# Designing a minibinder for the molybdopterin synthase sulfur carrier subunit

The target is the molybdopterin synthase sulfur carrier subunit.

Target sequence: MNIEVTFFAIYRERIGKNKHTVHLPEKANVANLVSAIRTEFPLIAPPSVNIVVAVNAEYAEETDMLHEGDDVCLIPPVSGG

Starting binder: SEFEREAAELASLFDEEDLRDPRVLALIVKRLKEKAKGVPRPAEFYEEMLRHFPPRARETLARLLNQ

A model of the two together, with the target as the first chain:
């Protein structure tokens, strides 16, 4: 399964591009996506900083399942994480 | 107020390029509508919160909030 991820704000700055395709297992959730991104881009965020994910313009939970064609964005956390 | 602080922080997280993206705008609208729950005059609340955003984004967000 291939997920196109859009980076906004500081994430776009740190990575140097606004989009990236993440390759995930067929049954993968948001946590799996974040883990893959942190592995590929270790400097995206400190380990203690939560990465906020939006799926199809909706804030997502780590346990939410992903599907081919989902529109995924990484958004910096607003205060309190 | 905590609402004004949160709106200012939210506005500062995105540059003007991001604020043209419909996904970013939809998330902001959703956040503002959630904060407006229980507010007696939502239109005034939105107007105050939108002052923290750049003028172009302000106009677009105001239109979306009126839908």
């Amino acid at each position: 399964m291939n997920i196109e991820v859009t980076f906004f704000a500081i994430y776009r700055e740190r990575i140097g591009k606004n989009k990236h395709t993440v390759h995930l297992p067929e049954k993968a959730n948001v946590a799996n996506l974040v883990s893959a991104i942190r592995t590929e881009f270790p400097l995206i965020a400190p380990p203690s900083v939560n990465i906020v994910v939006a799926v199809n313009a909706e804030y997502a939970e780590e346990t939410d399942m992903l599907h081919e064609g989902d529109d995924v964005c990484l958004i910096p956390p607003v205060s309190g994480g | 107020s905590e609402f004004e602080r949160e709106a200012a922080e939210l506005a500062s997280l995105f540059d003007e390029e991001d604020l043209r993206d419909p996904r970013v705008l939809a998330l902001i609208v959703k956040r503002l509508k959630e904060k407006a729950k229980g507010v007696p005059r939502p239109a005034e609340f939105y107007e105050e919160m939108l002052r923290h955003f750049p003028p172009r984004a302000r106009e677009t967000l105001a239109r979306l909030l009126n839908q």

Each effect reported here is computed from a predicted structure, and nothing is measured.

1. The first mutant combines L13M in the binder's first helix, V24I and K30A in its third, and T60A in its fifth. The starting design has no reliable placement on the target, so the old contacts are unknown. The result is a predicted gain, and all four substitutions stay. Met13 packs against target Val78, and Ile24 against target Phe8 and Ile75, while Ala30 grazes target Tyr59 and Ala60 makes no lasting contact. The hydrophobic packing probably helps, though no single substitution can take the credit.

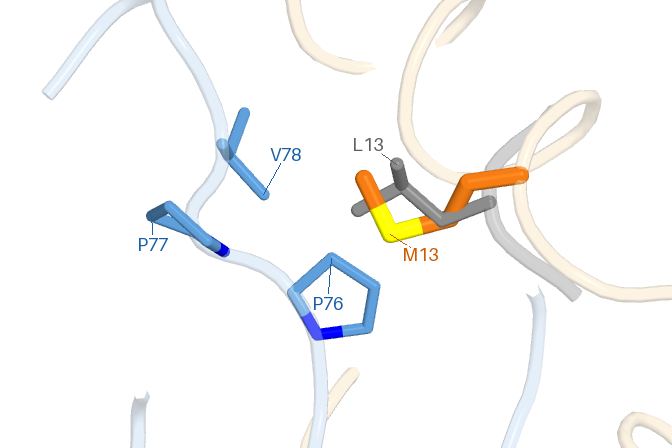
L13M beside target Pro76, Pro77 and Val78, with the old side chain gray, the new one orange and target residues blue. These views use one predicted model apiece and draw its polar contacts as dashes; a bond that most other predictions lack is treated as absent in the text.

2. D15S replaces a loop aspartate that forms a salt bridge with target Arg12. It brings a predicted gain and is kept. Ser15 only brushes Arg12, but binder Leu27 picks up target Ala57. Giving up the charge pair may let the binder settle differently.

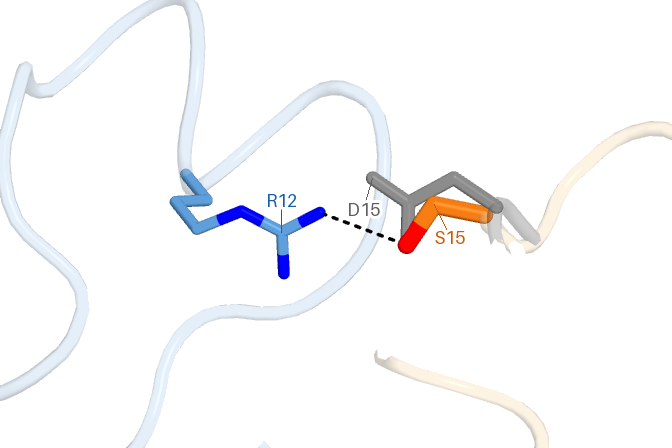
D15S next to target Arg12.

3. I24V and L27Y both alter the third helix. Ile24 rests on target Phe8 and Ile75, while Leu27 lies against target Ala54, Ala57, Glu58 and Tyr59, with a backbone hydrogen bond to the last. The predicted loss is large, and the pair is dropped. No dependable binding arrangement remains, perhaps because valine underfills one spot or tyrosine crowds the other.

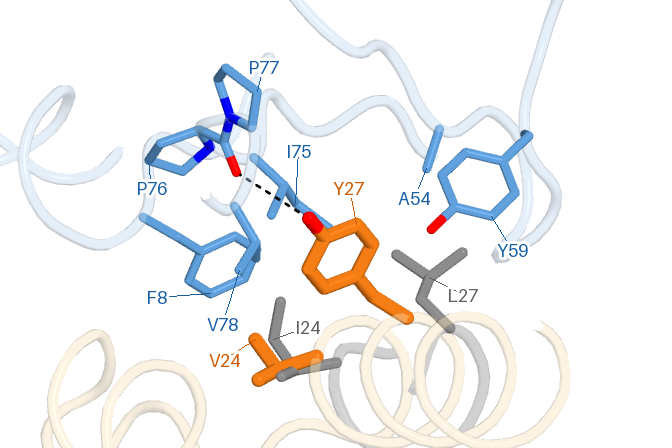
L27Y and I24V among target residues including Phe8, Ala54, Tyr59 and Ile75.

4. M13S changes the methionine on target Val78, and L27T the leucine on the target patch around Ala54 and Tyr59. A large predicted loss rules this mutant out. Its position on the target becomes uncertain, plausibly because smaller, more polar side chains cover these surfaces poorly.

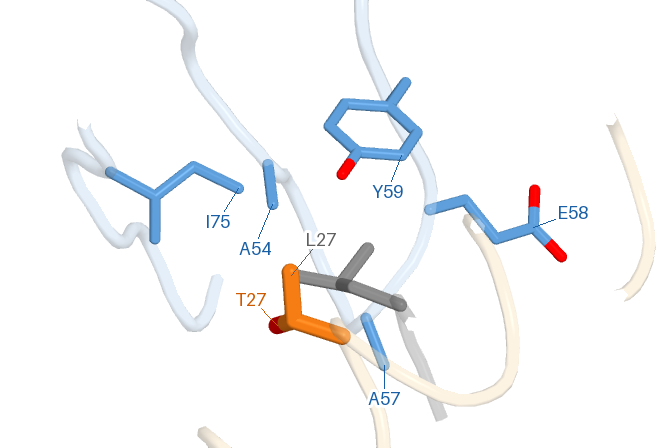
L27T with target Ala54, Ala57, Glu58, Tyr59 and Ile75.

5. E6T swaps a first-helix glutamate that leans on target Val78. With a predicted gain, this becomes the best design so far. Thr6 touches the same valine, and a short, uncharged side chain with a methyl group may suit that nonpolar neighbor better.

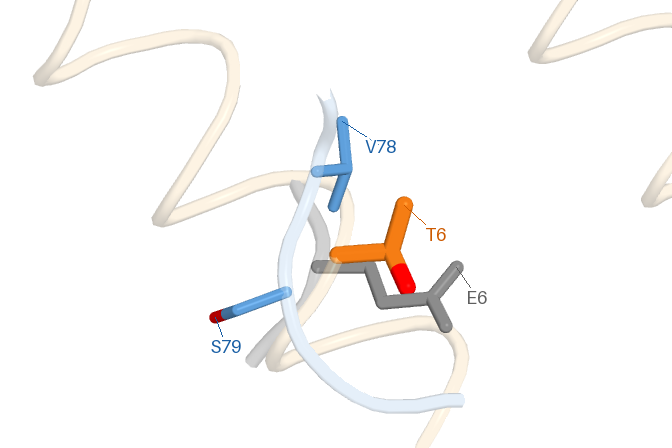
E6T near target Val78 and Ser79.

6. E9L comes with R20K. In the first helix, Glu9 packs against target Val78 and Ser79 and hydrogen bonds to that serine, including its backbone. Arg20, in the second helix, has no regular target partner. The pair is discarded after a large predicted loss. The binder cannot be placed reliably, and the contacts do not show which substitution is responsible.

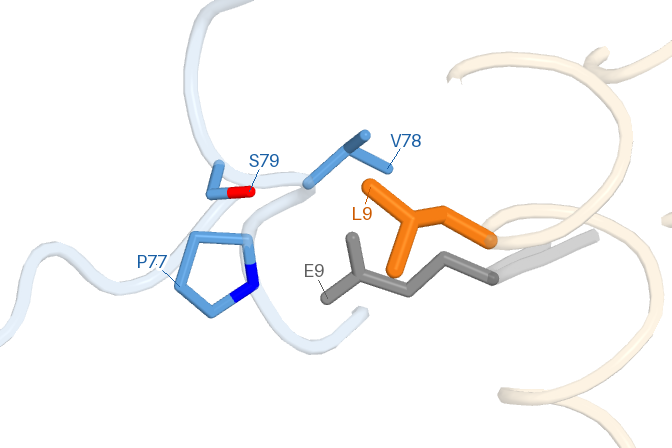
E9L alongside target Pro77, Val78 and Ser79.

7. E2L, E9D, D21A and R31K arrive together. Glu2 skims target Gly81, Glu9 bonds to target Ser79, the loop residue Asp21 sits against target Phe8, and Arg31 grazes target Tyr59 and Val78. The outcome is a large predicted loss, so none is kept. No convincing complex emerges. Reduced packing on Phe8 is one of several possible causes.

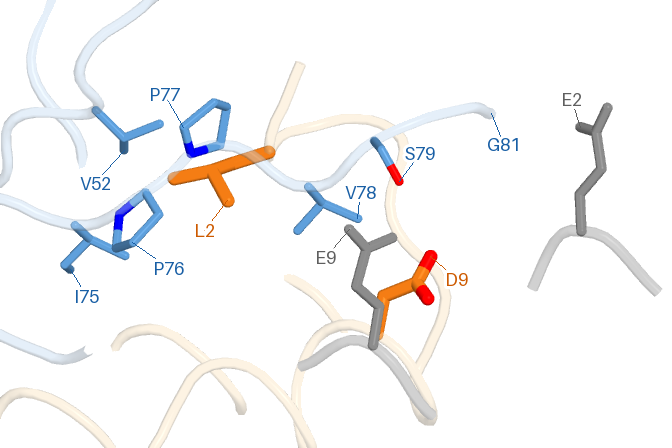
E9D and E2L, overlaid on the earlier design's pose, near target residues including Val78, Ser79 and Gly81.

8. F3H changes a first-helix residue with no persistent target contact, and K35Q a third-helix lysine that just reaches target Gly81. Both carry forward on a predicted gain. Neither new residue holds on to the target, although binder Met13 adds packing against target Pro76. The benefit may be indirect.

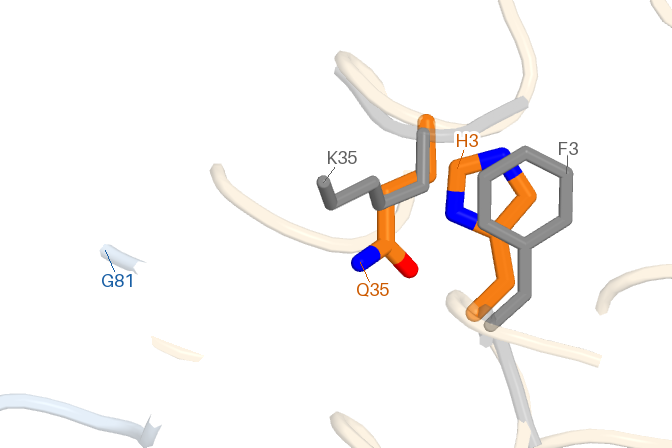
K35Q and F3H, shown with target Gly81.

9. E9V replaces the glutamate that packs against target Val78 and hydrogen bonds to target Ser79. The prediction is essentially unchanged, and Glu9 stays. Val9 keeps the Val78 contact but gives up Ser79, and binder Met13 slips off Val78. The hydrogen bonds therefore look dispensable, and their absence alone is unlikely to explain mutant 6.

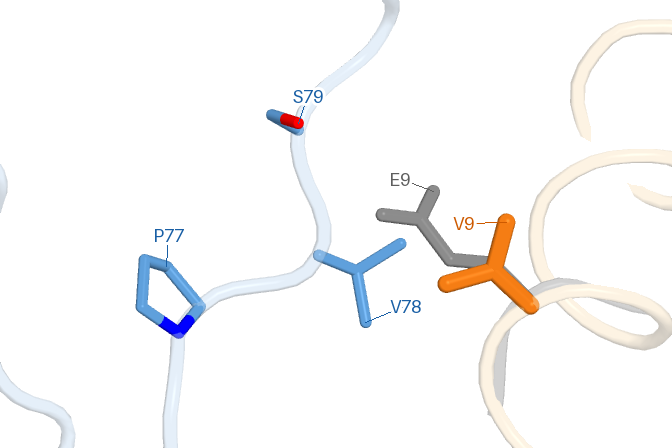
E9V beside target Pro77, Val78 and Ser79.

10. L10M alters a first-helix leucine lying on target Val78, and F45H a fourth-helix residue without a stable target contact. Together they yield a predicted gain and join the best design so far. Met10 only grazes Val78, His45 finds no target partner, and binder Leu27 loses target Ala57. These contacts do not explain the improvement.

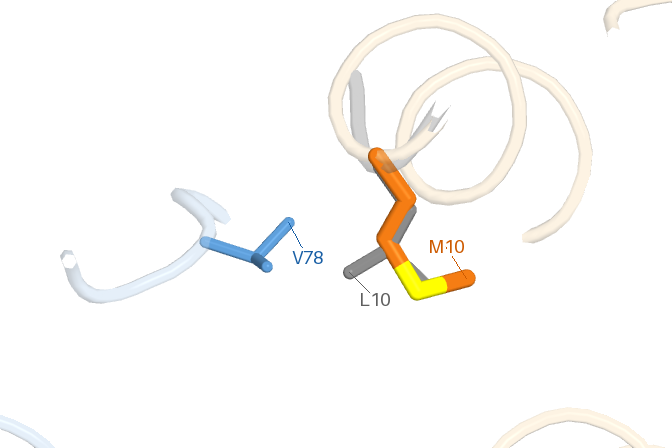
L10M next to target Val78.

11. T6I and L27F change the threonine on target Val78 and the leucine on target Ala54, Glu58 and Tyr59. The mutant suffers a large predicted loss and is set aside. Ile6 makes only glancing contact with target Val78 and Ser79. Phe27 keeps Tyr59 but loses the backbone hydrogen bond and shifts to target Ile75 and Val78. Binder Asp18 also leaves target Phe8, and binder Arg23 trades target Ala57 for target Thr6. The larger ring may be displacing the binder, though T6I could contribute.

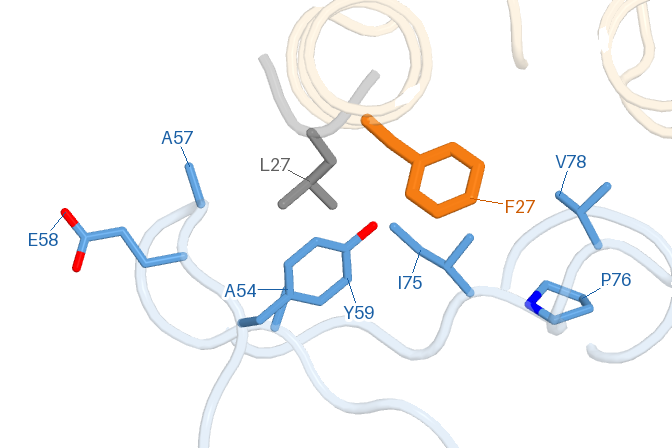
L27F among target residues including Ala54, Tyr59, Ile75 and Val78.

12. A30L and R31Y alter neighbors in the third helix. Both old residues lightly touch target Tyr59, and Arg31 also brushes target Val78 and Gly80. A large predicted loss follows, and neither substitution is retained. The binder has no clear docking position, which suggests limited room for leucine or a rigid ring at this edge.

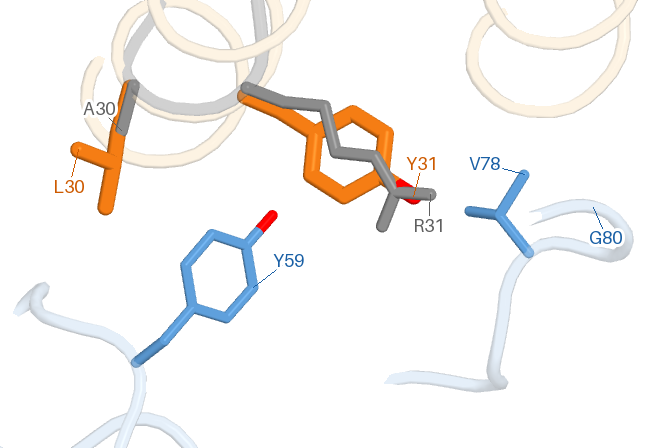
R31Y and A30L, overlaid on the earlier design's pose, with target Tyr59, Val78 and Gly80.

13. This mutant combines E2R, E9L, D21S and L27T. On the target, Glu2 grazes Gly80, Glu9 meets Val78 and Ser79, Asp21 meets Phe8, and Leu27 covers Ala54, Glu58 and Tyr59. The predicted loss is large, and all four are dropped. No trustworthy placement remains. E9L and L27T have each appeared in earlier losses, but always in company, so the cause is unresolved.

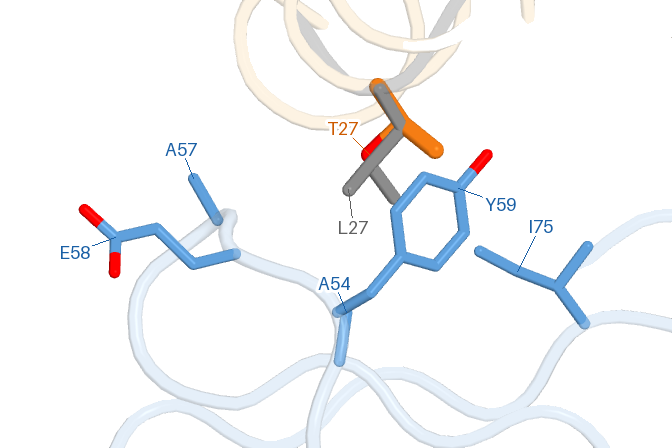
L27T, overlaid on the earlier design's pose, with target Ala54, Ala57, Glu58, Tyr59 and Ile75.

14. D21L replaces the loop aspartate resting on target Phe8. On its own it causes a large predicted loss, so Asp21 remains. Leucine might seem a natural partner for an aromatic ring, yet the binder loses its defined position. Aspartate often caps the start of a helix, and here it may organize the turn into the third. That would also fit the losses involving D21A and D21S.

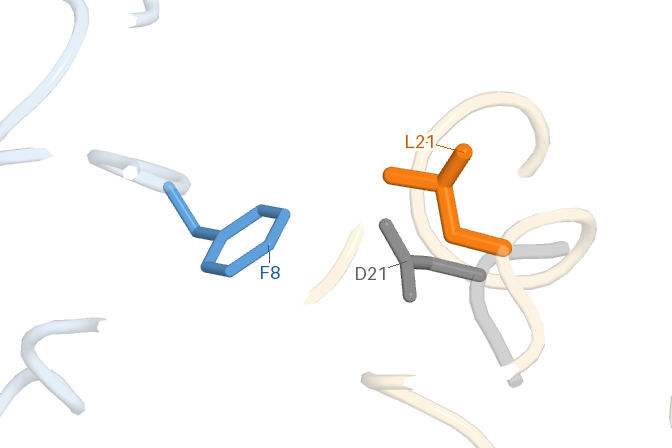
D21L beside target Phe8.

15. M13L restores the starting leucine where methionine packs against target Val78. This gives a predicted loss, and Met13 is kept. Leu13 contacts target Pro76 instead, and binder Phe14 loses target Ala9. Methionine's longer, flexible chain probably fits this stretch better than a branched one.

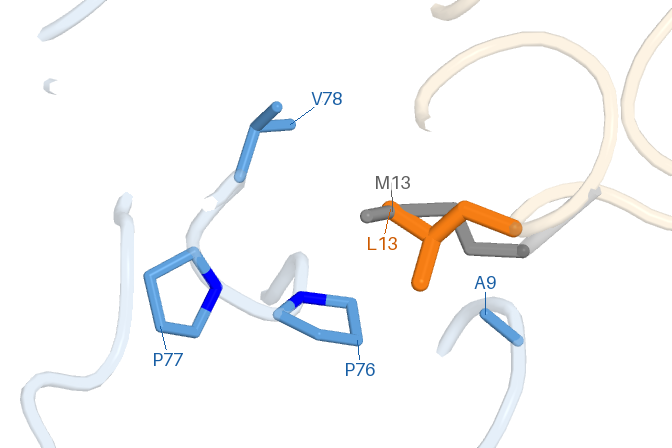
M13L with target Ala9, Pro76, Pro77 and Val78.

16. E2R and E4D sit early in the first helix, where Glu2 skims target Gly80 and Glu4 has no consistent partner. The prediction stays about level, leaving the best design so far in place. Neither new residue engages the target, though binder Leu27 regains target Ala57. This end of the helix seems to tolerate even a charge reversal.

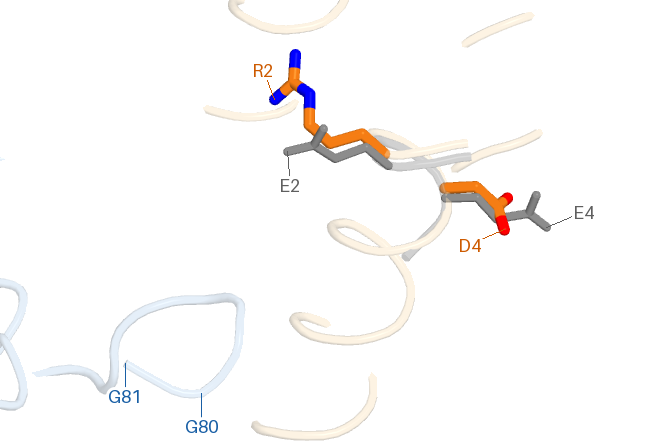
E2R and E4D, shown with target Gly80 and Gly81.

17. E9V and M10Y change the glutamate on target Val78 and Ser79 and the methionine that brushes Val78. The pair produces a predicted loss and is not adopted. Both new residues pack against Val78, and Tyr10 hydrogen bonds to target Tyr59. Since E9V alone is neutral in an earlier design, the bulky tyrosine is the likelier cause, despite its added contacts.

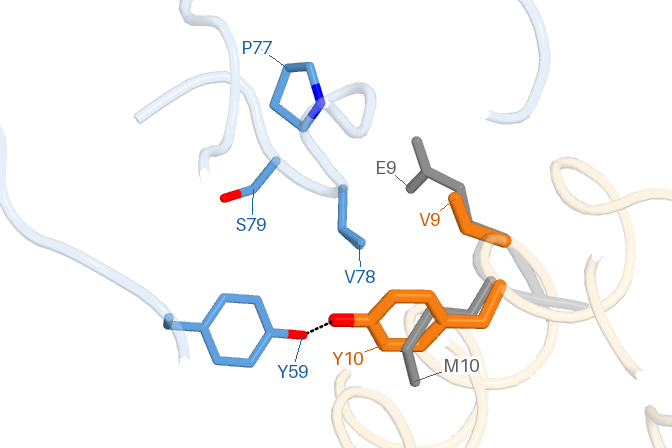
E9V and M10Y near target Tyr59, Pro77, Val78 and Ser79.

The best design overall is mutant 10, a large predicted gain over the start with a confidently modelled interface. It carries F3H, E6T, L10M, L13M, D15S, V24I, K30A, K35Q, F45H and T60A.

Final binder: SEHERTAAEMASMFSEEDLRDPRILALIVARLKEQAKGVPRPAEHYEEMLRHFPPRAREALARLLNQ

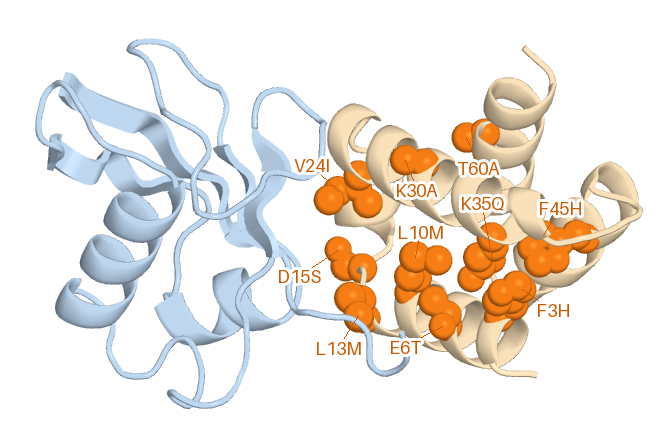
The final complex, with the target pale blue, the binder pale orange and side chains that differ from the start as orange spheres.

The predictions favor a binder that covers this target's nonpolar surfaces with closely fitting side chains. Target Val78 is met by a small, uncharged threonine at binder position 6 and a flexible methionine at 13. Binder Phe14 covers target Ala9 and Ile75, binder Ile24 covers target Phe8 and Ile75, and binder Leu27 lies on target Ala54, Glu58 and Tyr59. Medium aliphatic residues look best at 24 and 27, although neither position is tested alone.

Polar residues complete the modelled interface. Binder Asp21, against target Phe8, has the clearest case for being preserved. Binder Asp18 and Arg23 form salt bridges with target Arg12 and Asp71 respectively, though neither is varied. Serine is favored over aspartate at binder position 15 and hydrogen bonds to Arg12 in the final model. Binder Glu9 bonds to target Ser79, but valine does about as well there.

The predictions argue against leucine at binder positions 13 and 21. More tentatively, because these come from combined substitutions, they disfavor threonine or aromatic rings at 27, leucine at 9, tyrosine at 10, and the leucine and tyrosine pair at 30 and 31.